# Minibinder variants against a hemerythrin-like domain-containing protein

The target was a hemerythrin-like domain-containing protein.

Target sequence: MTTAKQKDACDLLDADHKAVKKMFGEFEELTEARGNTREKKRALAEKICRELTVHTRIEEEIFYPGIRNAIRDELMMSEAEVEHESAKQLIAQIQAMEPGDAHYDAKVMVLGEYVDHHVKEERNEMFPKARATKVDLVKMRDALQARKEELMAEYEEKAAA

Starting binder sequence: DFLRFIANILALFLLRRIRKGKGDPRDIELLRLAFEFRDGPDSGYSEDEQFEIFADIIRYLQRVDTSNERFFEALYALVEAEQRDNRRSQ

The two are predicted to dock like this:
């Protein structure tokens, strides 16, 4: 088959992972920069937390339920969900803080490294297993994209209110 | 609660090591300790002692789980910073 370039659910999720990883890299650069970076840190951390929140929601609502029975590895799925809960706790801590707080940078950096760990486990183990199933991951990509756009619009409406 | 949050993270990494077949008795011992801090209301350790124990577990994990070195480095730095703030507020 010469058309194996068709994007699927795993490709969409991996693109999200790469985008978030880039943002964490930008945050690290801000921690090393001179001058007043507090507003830039706040804006970037808020964007990171929003993107991660939406990402975990589409995984929990669509991707994980859609593949769970097909991959037949309940331990892997449970570990991923617990890792999501830990990430959400750290996100909530960061969102309750200000960039000038003594541990703000450190908590964002810990979140970044934790997400990187979680992403590697998904890329190296979960995604290959999902692709080995009969689940229509191309159709699932469309559902994930639509839900992602819906959730992003909801966040924009709340911010405008 | 910061200490409960750290305990939960450390337990997850220790448990994953055990399930992947790294049958080191130290992993089991440290996992039980992390569960005690996470779930027990009275471990017999002060907060300062709990911070020190978590730092020791993180240093152990840095040595045995090199694929997550950057994460444990960042986590260690955070635990040390929180301990300093906790001491200042006493």
């Amino acid at each position: 088959m010469t058309t194996a370039k068709q994007k699927d659910a795993c490709d969409l999720l991996d693109a999200d992972h790469k985008a978030v990883k880039k943002m964490f890299g930008e945050f690290e650069e801000l921690t090393e920069a001179r001058g007043n970076t507090r507003e830039k840190k706040r804006a970037l951390a808020e964007k990171i937390c929003r993107e991660l929140t939406v990402h975990t929601r589409i995984e929990e609502e669509i991707f994980y339920p859609g593949i769970r029975n097909a991959i037949r590895d309940e331990l892997m799925m449970s570990e991923a969900e617990v890792e999501h809960e830990s990430a959400k706790q750290l996100i909530a801590q960061i969102q309750a803080m200000e960039p000038g707080d003594a541990h703000y940078d450190a908590k964002v950096m810990v979140l970044g490294e934790y997400v990187d760990h979680h992403v590697k486990e998904e890329r190296n183990e979960m995604f290959p297993k999902a692709r080995a199933t009969k689940v229509d991951l191309v159709k699932m990509r469309d559902a994930l994209q639509a839900r992602k756009e819906e959730l992003m619009a909801e966040y924009e409406e709340k911010a405008a209110a | 609660d910061f200490l409960r949050f750290i305990a939960n993270i450390l337990a997850l990494f220790l448990l994953r090591r055990i399930r992947k077949g790294k049958g080191d008795p130290r992993d089991i011992e440290l996992l039980r300790l992390a569960f005690e801090f996470r779930d027990g209301p009275d471990s017999g350790y002060s907060e300062d002692e709990q911070f020190e124990i978590f730092a020791d577990i993180i240093r152990y994990l840095q040595r045995v789980d090199t694929s997550n070195e950057r994460f444990f480095e960042a986590l260690y730095a955070l635990v040390e910073a929180e301990q300093r703030d906790n001491r200042r507020s006493q």

All structures and binding outcomes here were computed, and none was measured.

## The charged contacts of binder helices 1 and 4

Step 1 changed binder arginine 19 to valine, arginine 70 to tyrosine, leucine 78 to tryptophan and glutamate 82 to phenylalanine. The variant was predicted to bind far more weakly than the baseline, the starting design. It could not be placed reliably on the target. Binder Arg19 had formed a salt bridge with target Glu79, Arg70 with Glu28 and Glu113, and Glu82 with Lys107. Neutral replacements could not keep these, and tryptophan may have crowded target His103, Lys107 and Val110.

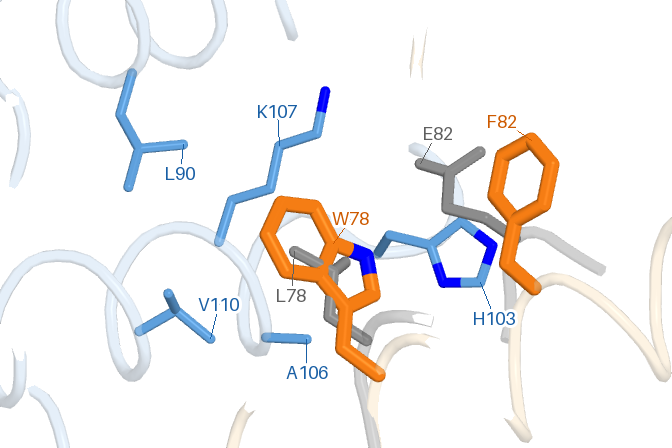
Binder leucine 78 to tryptophan and glutamate 82 to phenylalanine near target His103, Lys107 and Val110, with old side chains gray, new ones orange and target residues blue. Only one of the repeated predictions is pictured each time, with dashes for its possible hydrogen bonds; the text goes by what most predictions agree on, which may be fewer bonds.

Step 2 changed binder phenylalanine 13 to tyrosine, arginine 16 to histidine and glutamate 82 to serine. These changes greatly reduced predicted affinity. No dependable complex emerged. Binder Phe13 had rested against target Tyr114 and His117, while Arg16 had paired with target Glu79 and Glu83. Histidine, shorter and mostly uncharged, probably suited that acidic patch poorly, and serine gave up the salt bridge to target Lys107.

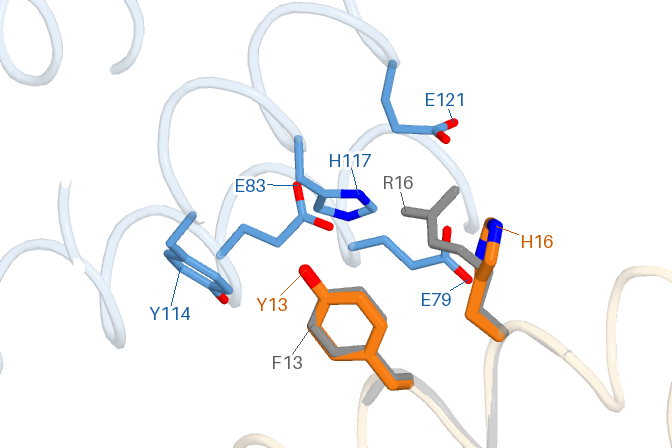
Binder arginine 16 to histidine and phenylalanine 13 to tyrosine, overlaid on the earlier pose, near target Glu79, Glu83, Tyr114 and His117.

## The packing surfaces near target Leu90, Val110 and Tyr114

Step 3 changed binder phenylalanine 5 to tyrosine, phenylalanine 13 to methionine and phenylalanine 71 to histidine. The prediction classed this set as strongly affinity-reducing. Its binding mode was unresolved. Binder Phe5 had lain against target Ser86, Gln89 and Leu90, and Phe71 against Glu113 and Tyr114. More polar rings may have been costly to bury there, although no single change could be blamed.

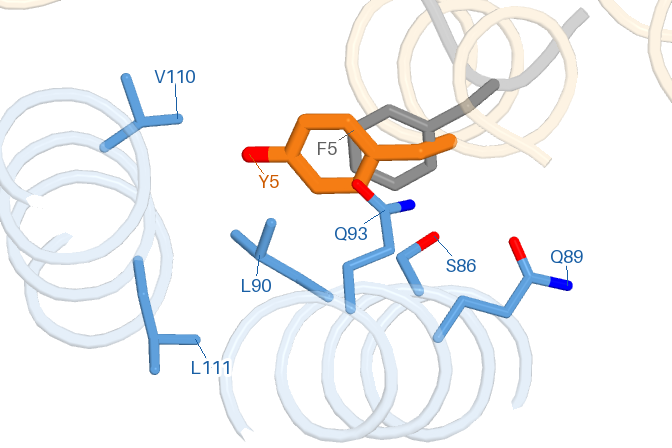
Binder phenylalanine 5 to tyrosine near target Ser86, Gln89 and Leu90.

Step 4 changed binder phenylalanine 5 to histidine, arginine 19 to leucine, arginine 70 to glutamine and alanine 81 to threonine. Binding was expected to be much weaker than the baseline's. The model found no convincing placement. As in step 1, both arginines lost the charge that had complemented target Glu79, Glu28 and Glu113. Histidine also brought polarity to the contact with target Leu90, and either effect could have contributed.

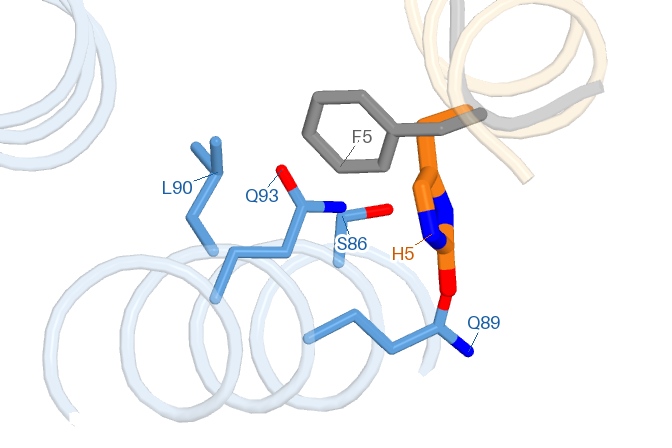
Binder phenylalanine 5 to histidine beside target Ser86, Gln89, Leu90 and Gln93.

Step 5 changed binder isoleucine 9 to leucine, alanine 74 to histidine and alanine 81 to valine. The substitutions lowered modelled affinity. Binder Ile9 had only grazed target Ser86, whereas Leu9 met Tyr114. Binder His74 kept alanine's contact with target Val110 and added Met109, and Val81 stayed against His103. Binder Arg16 also gained target His117, and Arg19 a salt bridge to Glu125. These added contacts did not explain the decline.

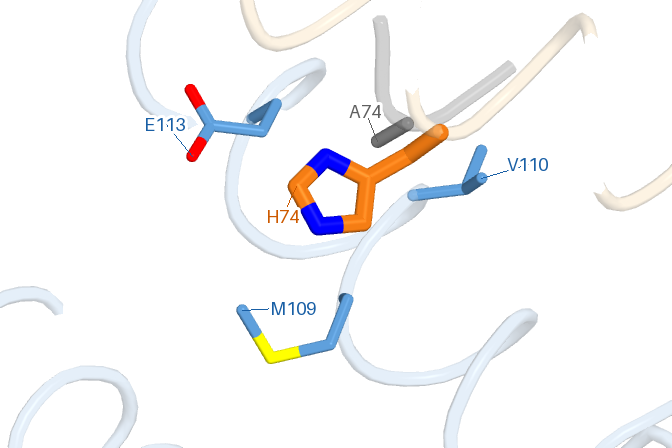
Binder alanine 74 to histidine near target Met109, Val110 and Glu113.

## The face of binder helix 1

Step 6 changed binder phenylalanine 13 to glutamine, lysine 20 to tyrosine and alanine 81 to serine. The computed effect was strongly affinity-reducing. The complex was too uncertain to inspect. Tyrosine could not reproduce binder Lys20's salt bridge with target Glu121, and glutamine probably offered target Tyr114 and His117 a less suitable, polar surface.

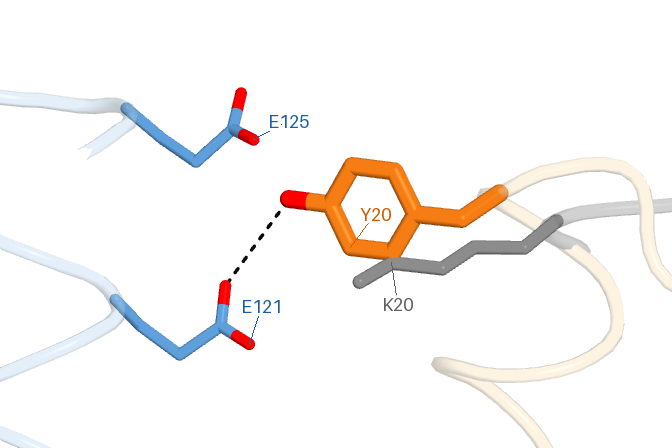
Binder lysine 20 to tyrosine near target Glu121 and Glu125.

Step 7 changed binder phenylalanine 5 to valine, isoleucine 9 to valine and phenylalanine 13 to tryptophan. This variant would presumably bind far more weakly than the baseline. It lacked a trustworthy pose. Valine is short and favors helices less than leucine or alanine, so it may have left a gap beside target Ser86 and Leu90 or loosened the helix. Tryptophan may have been too bulky against target His117.

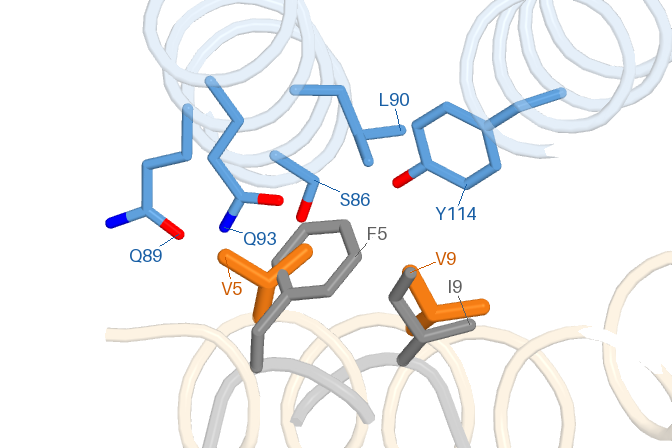
Binder phenylalanine 5 to valine and isoleucine 9 to valine near target Ser86, Leu90 and Tyr114.

Step 8 changed binder asparagine 8 to threonine, phenylalanine 13 to serine and arginine 16 to asparagine. Predicted affinity fell sharply. No bound arrangement was well supported. Binder Asn8 had made no consistent contact, so the likelier causes were the loss of nonpolar bulk against target His117 and of positive charge beside target Glu79 and Glu83.

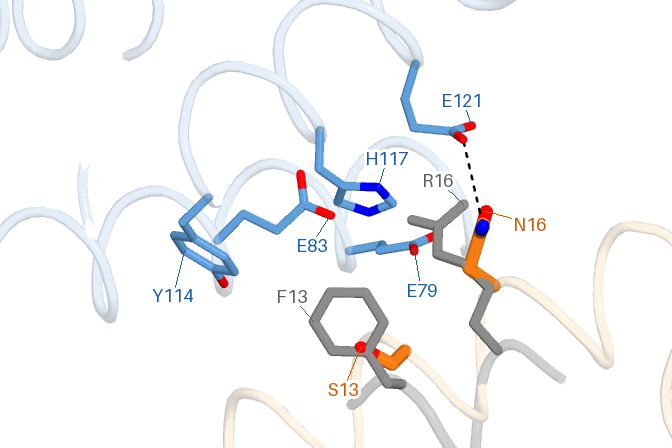
Binder arginine 16 to asparagine and phenylalanine 13 to serine near target Glu79, Glu83, Tyr114 and His117.

## The face of binder helix 4

Step 9 changed binder phenylalanine 71 to asparagine, leucine 75 to tyrosine and leucine 78 to tyrosine. The combination was classed as strongly affinity-reducing in the model. Its position on the target was uncertain. Binder Leu75 had brushed target Val110, and Leu78 had sat against His103, Lys107 and Val110. Rigid tyrosine rings may not have fitted there, while asparagine withdrew nonpolar surface from target Tyr114.

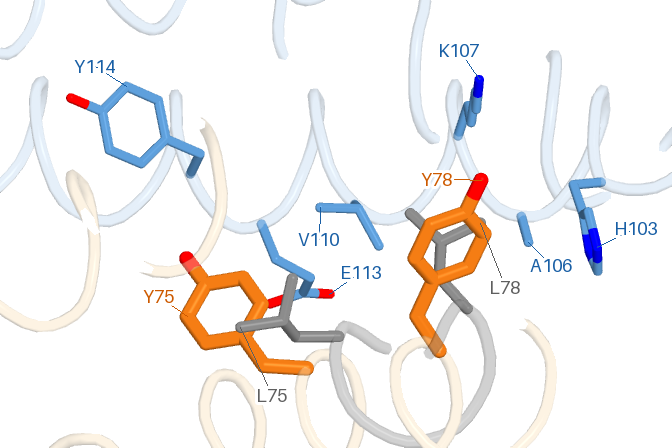
Binder leucine 78 to tyrosine and leucine 75 to tyrosine near target His103, Lys107, Val110 and Tyr114.

Step 10 changed binder arginine 19 to histidine, arginine 70 to methionine, leucine 78 to glutamine and glutamate 82 to serine. Much weaker binding than the baseline's was expected. Again no credible complex formed. These positions, also altered in step 1, lost their charge pairing with target Glu79, Glu28, Glu113 and Lys107 without gaining bulky rings on helix 4, suggesting that crowding alone was not the problem.

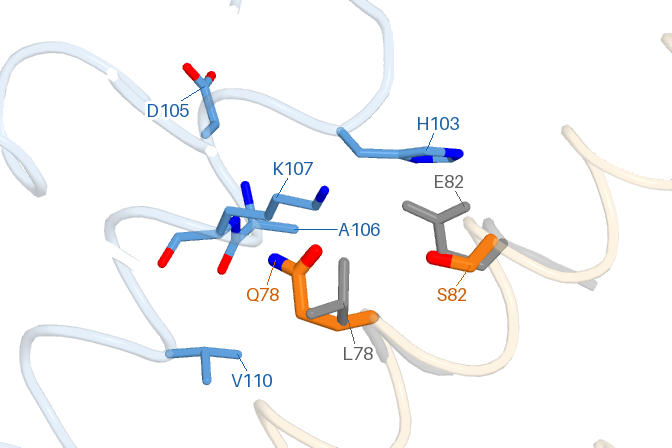
Binder leucine 78 to glutamine and glutamate 82 to serine, overlaid on the earlier pose, near target His103, Lys107 and Val110.

## Around target Tyr114 and His117

Step 11 changed binder phenylalanine 5 to leucine, phenylalanine 13 to methionine and arginine 16 to lysine. These changes greatly enhanced predicted affinity, and the variant became the baseline. Binder Leu5 retained target Ser86, Gln89 and Leu90. Binder Met13 kept target His117 but left Tyr114, which binder Ile9 now contacted. Binder Lys16 held the salt bridge to target Glu83, traded that to Glu79 for one to Glu121, and hydrogen-bonded to His117. Binder Arg19 gained a salt bridge to target Glu125. Slimmer side chains that stayed nonpolar or positive may have let the helix settle better. Methionine had also appeared in step 3, so its effect could not be separated from its companions'.

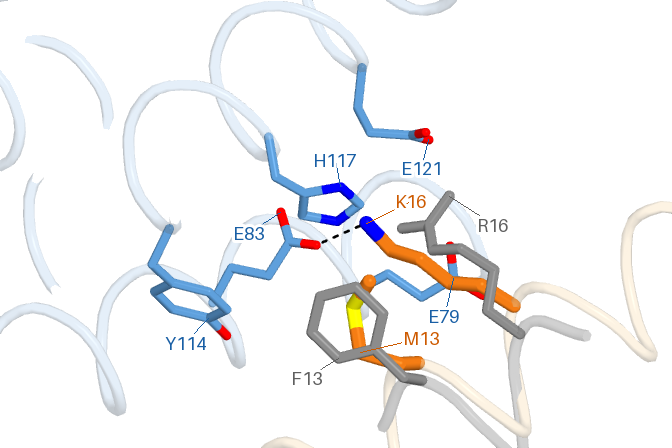
Binder arginine 16 to lysine and phenylalanine 13 to methionine near target Glu79, Glu83, His117 and Glu121.

Step 12 changed binder leucine 12 to methionine, lysine 16 to leucine and phenylalanine 71 to tryptophan. The prediction was strongly affinity-reducing relative to the new baseline. No reliable structure of the complex resulted. Binder Leu12 had touched target Glu79, Val82 and Glu83, and methionine was a modest change. Leucine at 16, however, could neither pair with target Glu83 and Glu121 nor hydrogen-bond through its side chain to His117. Tryptophan may also have crowded target Tyr114.

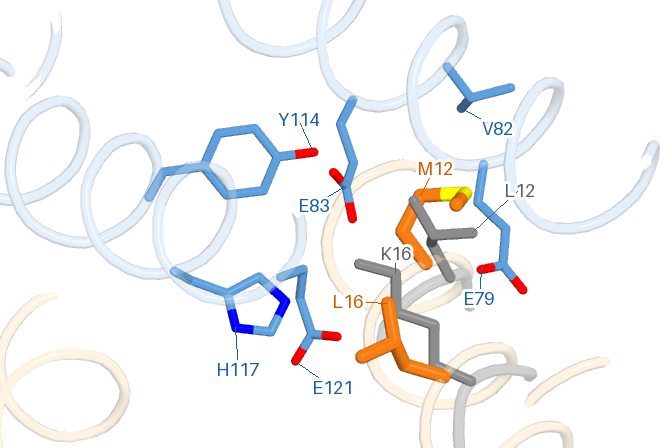
Binder leucine 12 to methionine and lysine 16 to leucine near target Val82, Glu83, His117 and Glu121.

Step 13 changed binder asparagine 8 to glutamine, phenylalanine 54 to glutamine and phenylalanine 71 to leucine. The variant was expected to bind more strongly than the baseline and replaced it. Unlike the shorter asparagine, binder Gln8 reached target Val82 and hydrogen-bonded to Ser86, a plausible source of the gain. Binder Leu71 preserved the contacts with target Glu113 and Tyr114, so a ring seemed unnecessary. Binder position 54, in helix 3, had no lasting target contact before or after.

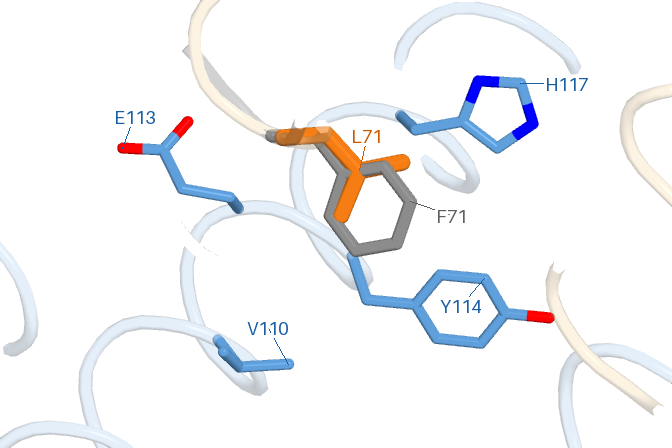
Binder phenylalanine 71 to leucine near target Glu113 and Tyr114.

## Around target Glu83 and His103

Step 14 changed binder lysine 16 to arginine, arginine 70 to phenylalanine, alanine 81 to threonine and aspartate 85 to histidine. Modelled affinity dropped steeply. The binder had no well-defined placement. Arginine at 16 had been compatible with the starting complex, so the lost salt bridges from binder Arg70 to target Glu28 and Glu113 seemed a likelier cause. Binder Ala81 and Asp85 had both touched target His103, the latter with a hydrogen bond, and their replacement may also have mattered.

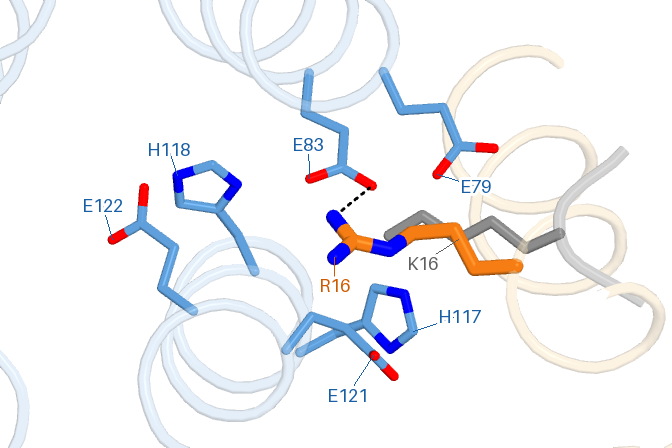
Binder lysine 16 to arginine near target Glu79, Glu83, His117 and Glu121.

Step 15 changed binder leucine 12 to asparagine, leucine 30 to tyrosine, alanine 81 to leucine and aspartate 85 to serine. The set was predicted to be affinity-enhancing and was retained. Binder Asn12 left target Glu79 but stayed against Val82 and hydrogen-bonded to Glu83 and Tyr114, perhaps satisfying polar groups that leucine could not. Binder Leu81 kept alanine's contact with target His103. Binder Ser85 only skimmed that histidine and Leu78 lost it, while Glu82 supplied a hydrogen bond in place of Asp85's. Binder position 30, in helix 2, still made no regular target contact.

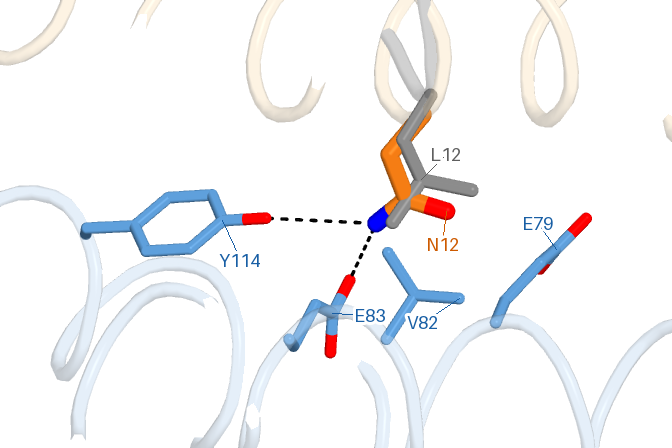
Binder leucine 12 to asparagine near target Val82, Glu83 and Tyr114.

## The interface as a whole

The best design carried the changes of steps 11, 13 and 15. It had a confidently modelled interface and was predicted to bind far more strongly than the starting design.

Final binder sequence: DFLRLIAQILANMLLKRIRKGKGDPRDIEYLRLAFEFRDGPDSGYSEDEQFEIQADIIRYLQRVDTSNERLFEALYALVELEQRSNRRSQ

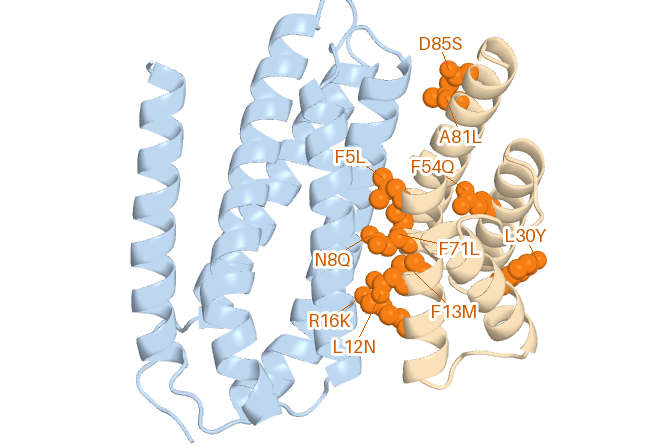
The final complex, with the target pale blue, the binder pale orange and side chains differing from the start as orange spheres.

Because changes always came in groups, the preferences at single positions remained inferences. The predictions favored positive side chains facing the target's glutamates: binder Lys16 at Glu83 and Glu121, Arg19 at Glu79 and Glu125 (despite the like charge of nearby target Lys129), Lys20 at Glu121, and Arg70 at Glu28 and Glu113. Binder Glu82 complemented target Lys107.

For packing, they favored nonaromatic, nonpolar side chains: binder Leu5 at target Leu90, Ile9 and Leu71 at Tyr114, Met13 at His117, Ala74, Leu75 and Leu78 at Val110, and Leu81 at His103. Amides suited the polar sites, with binder Gln8 hydrogen-bonding to target Ser86, Asn12 to Glu83 and Tyr114, and the loop residue Asn68 to His117.

The predictions disfavored variants that removed the charge at binder positions 16, 19, 20, 70 or 82, or that placed polar side chains or larger rings at positions 5, 13, 71 or 78.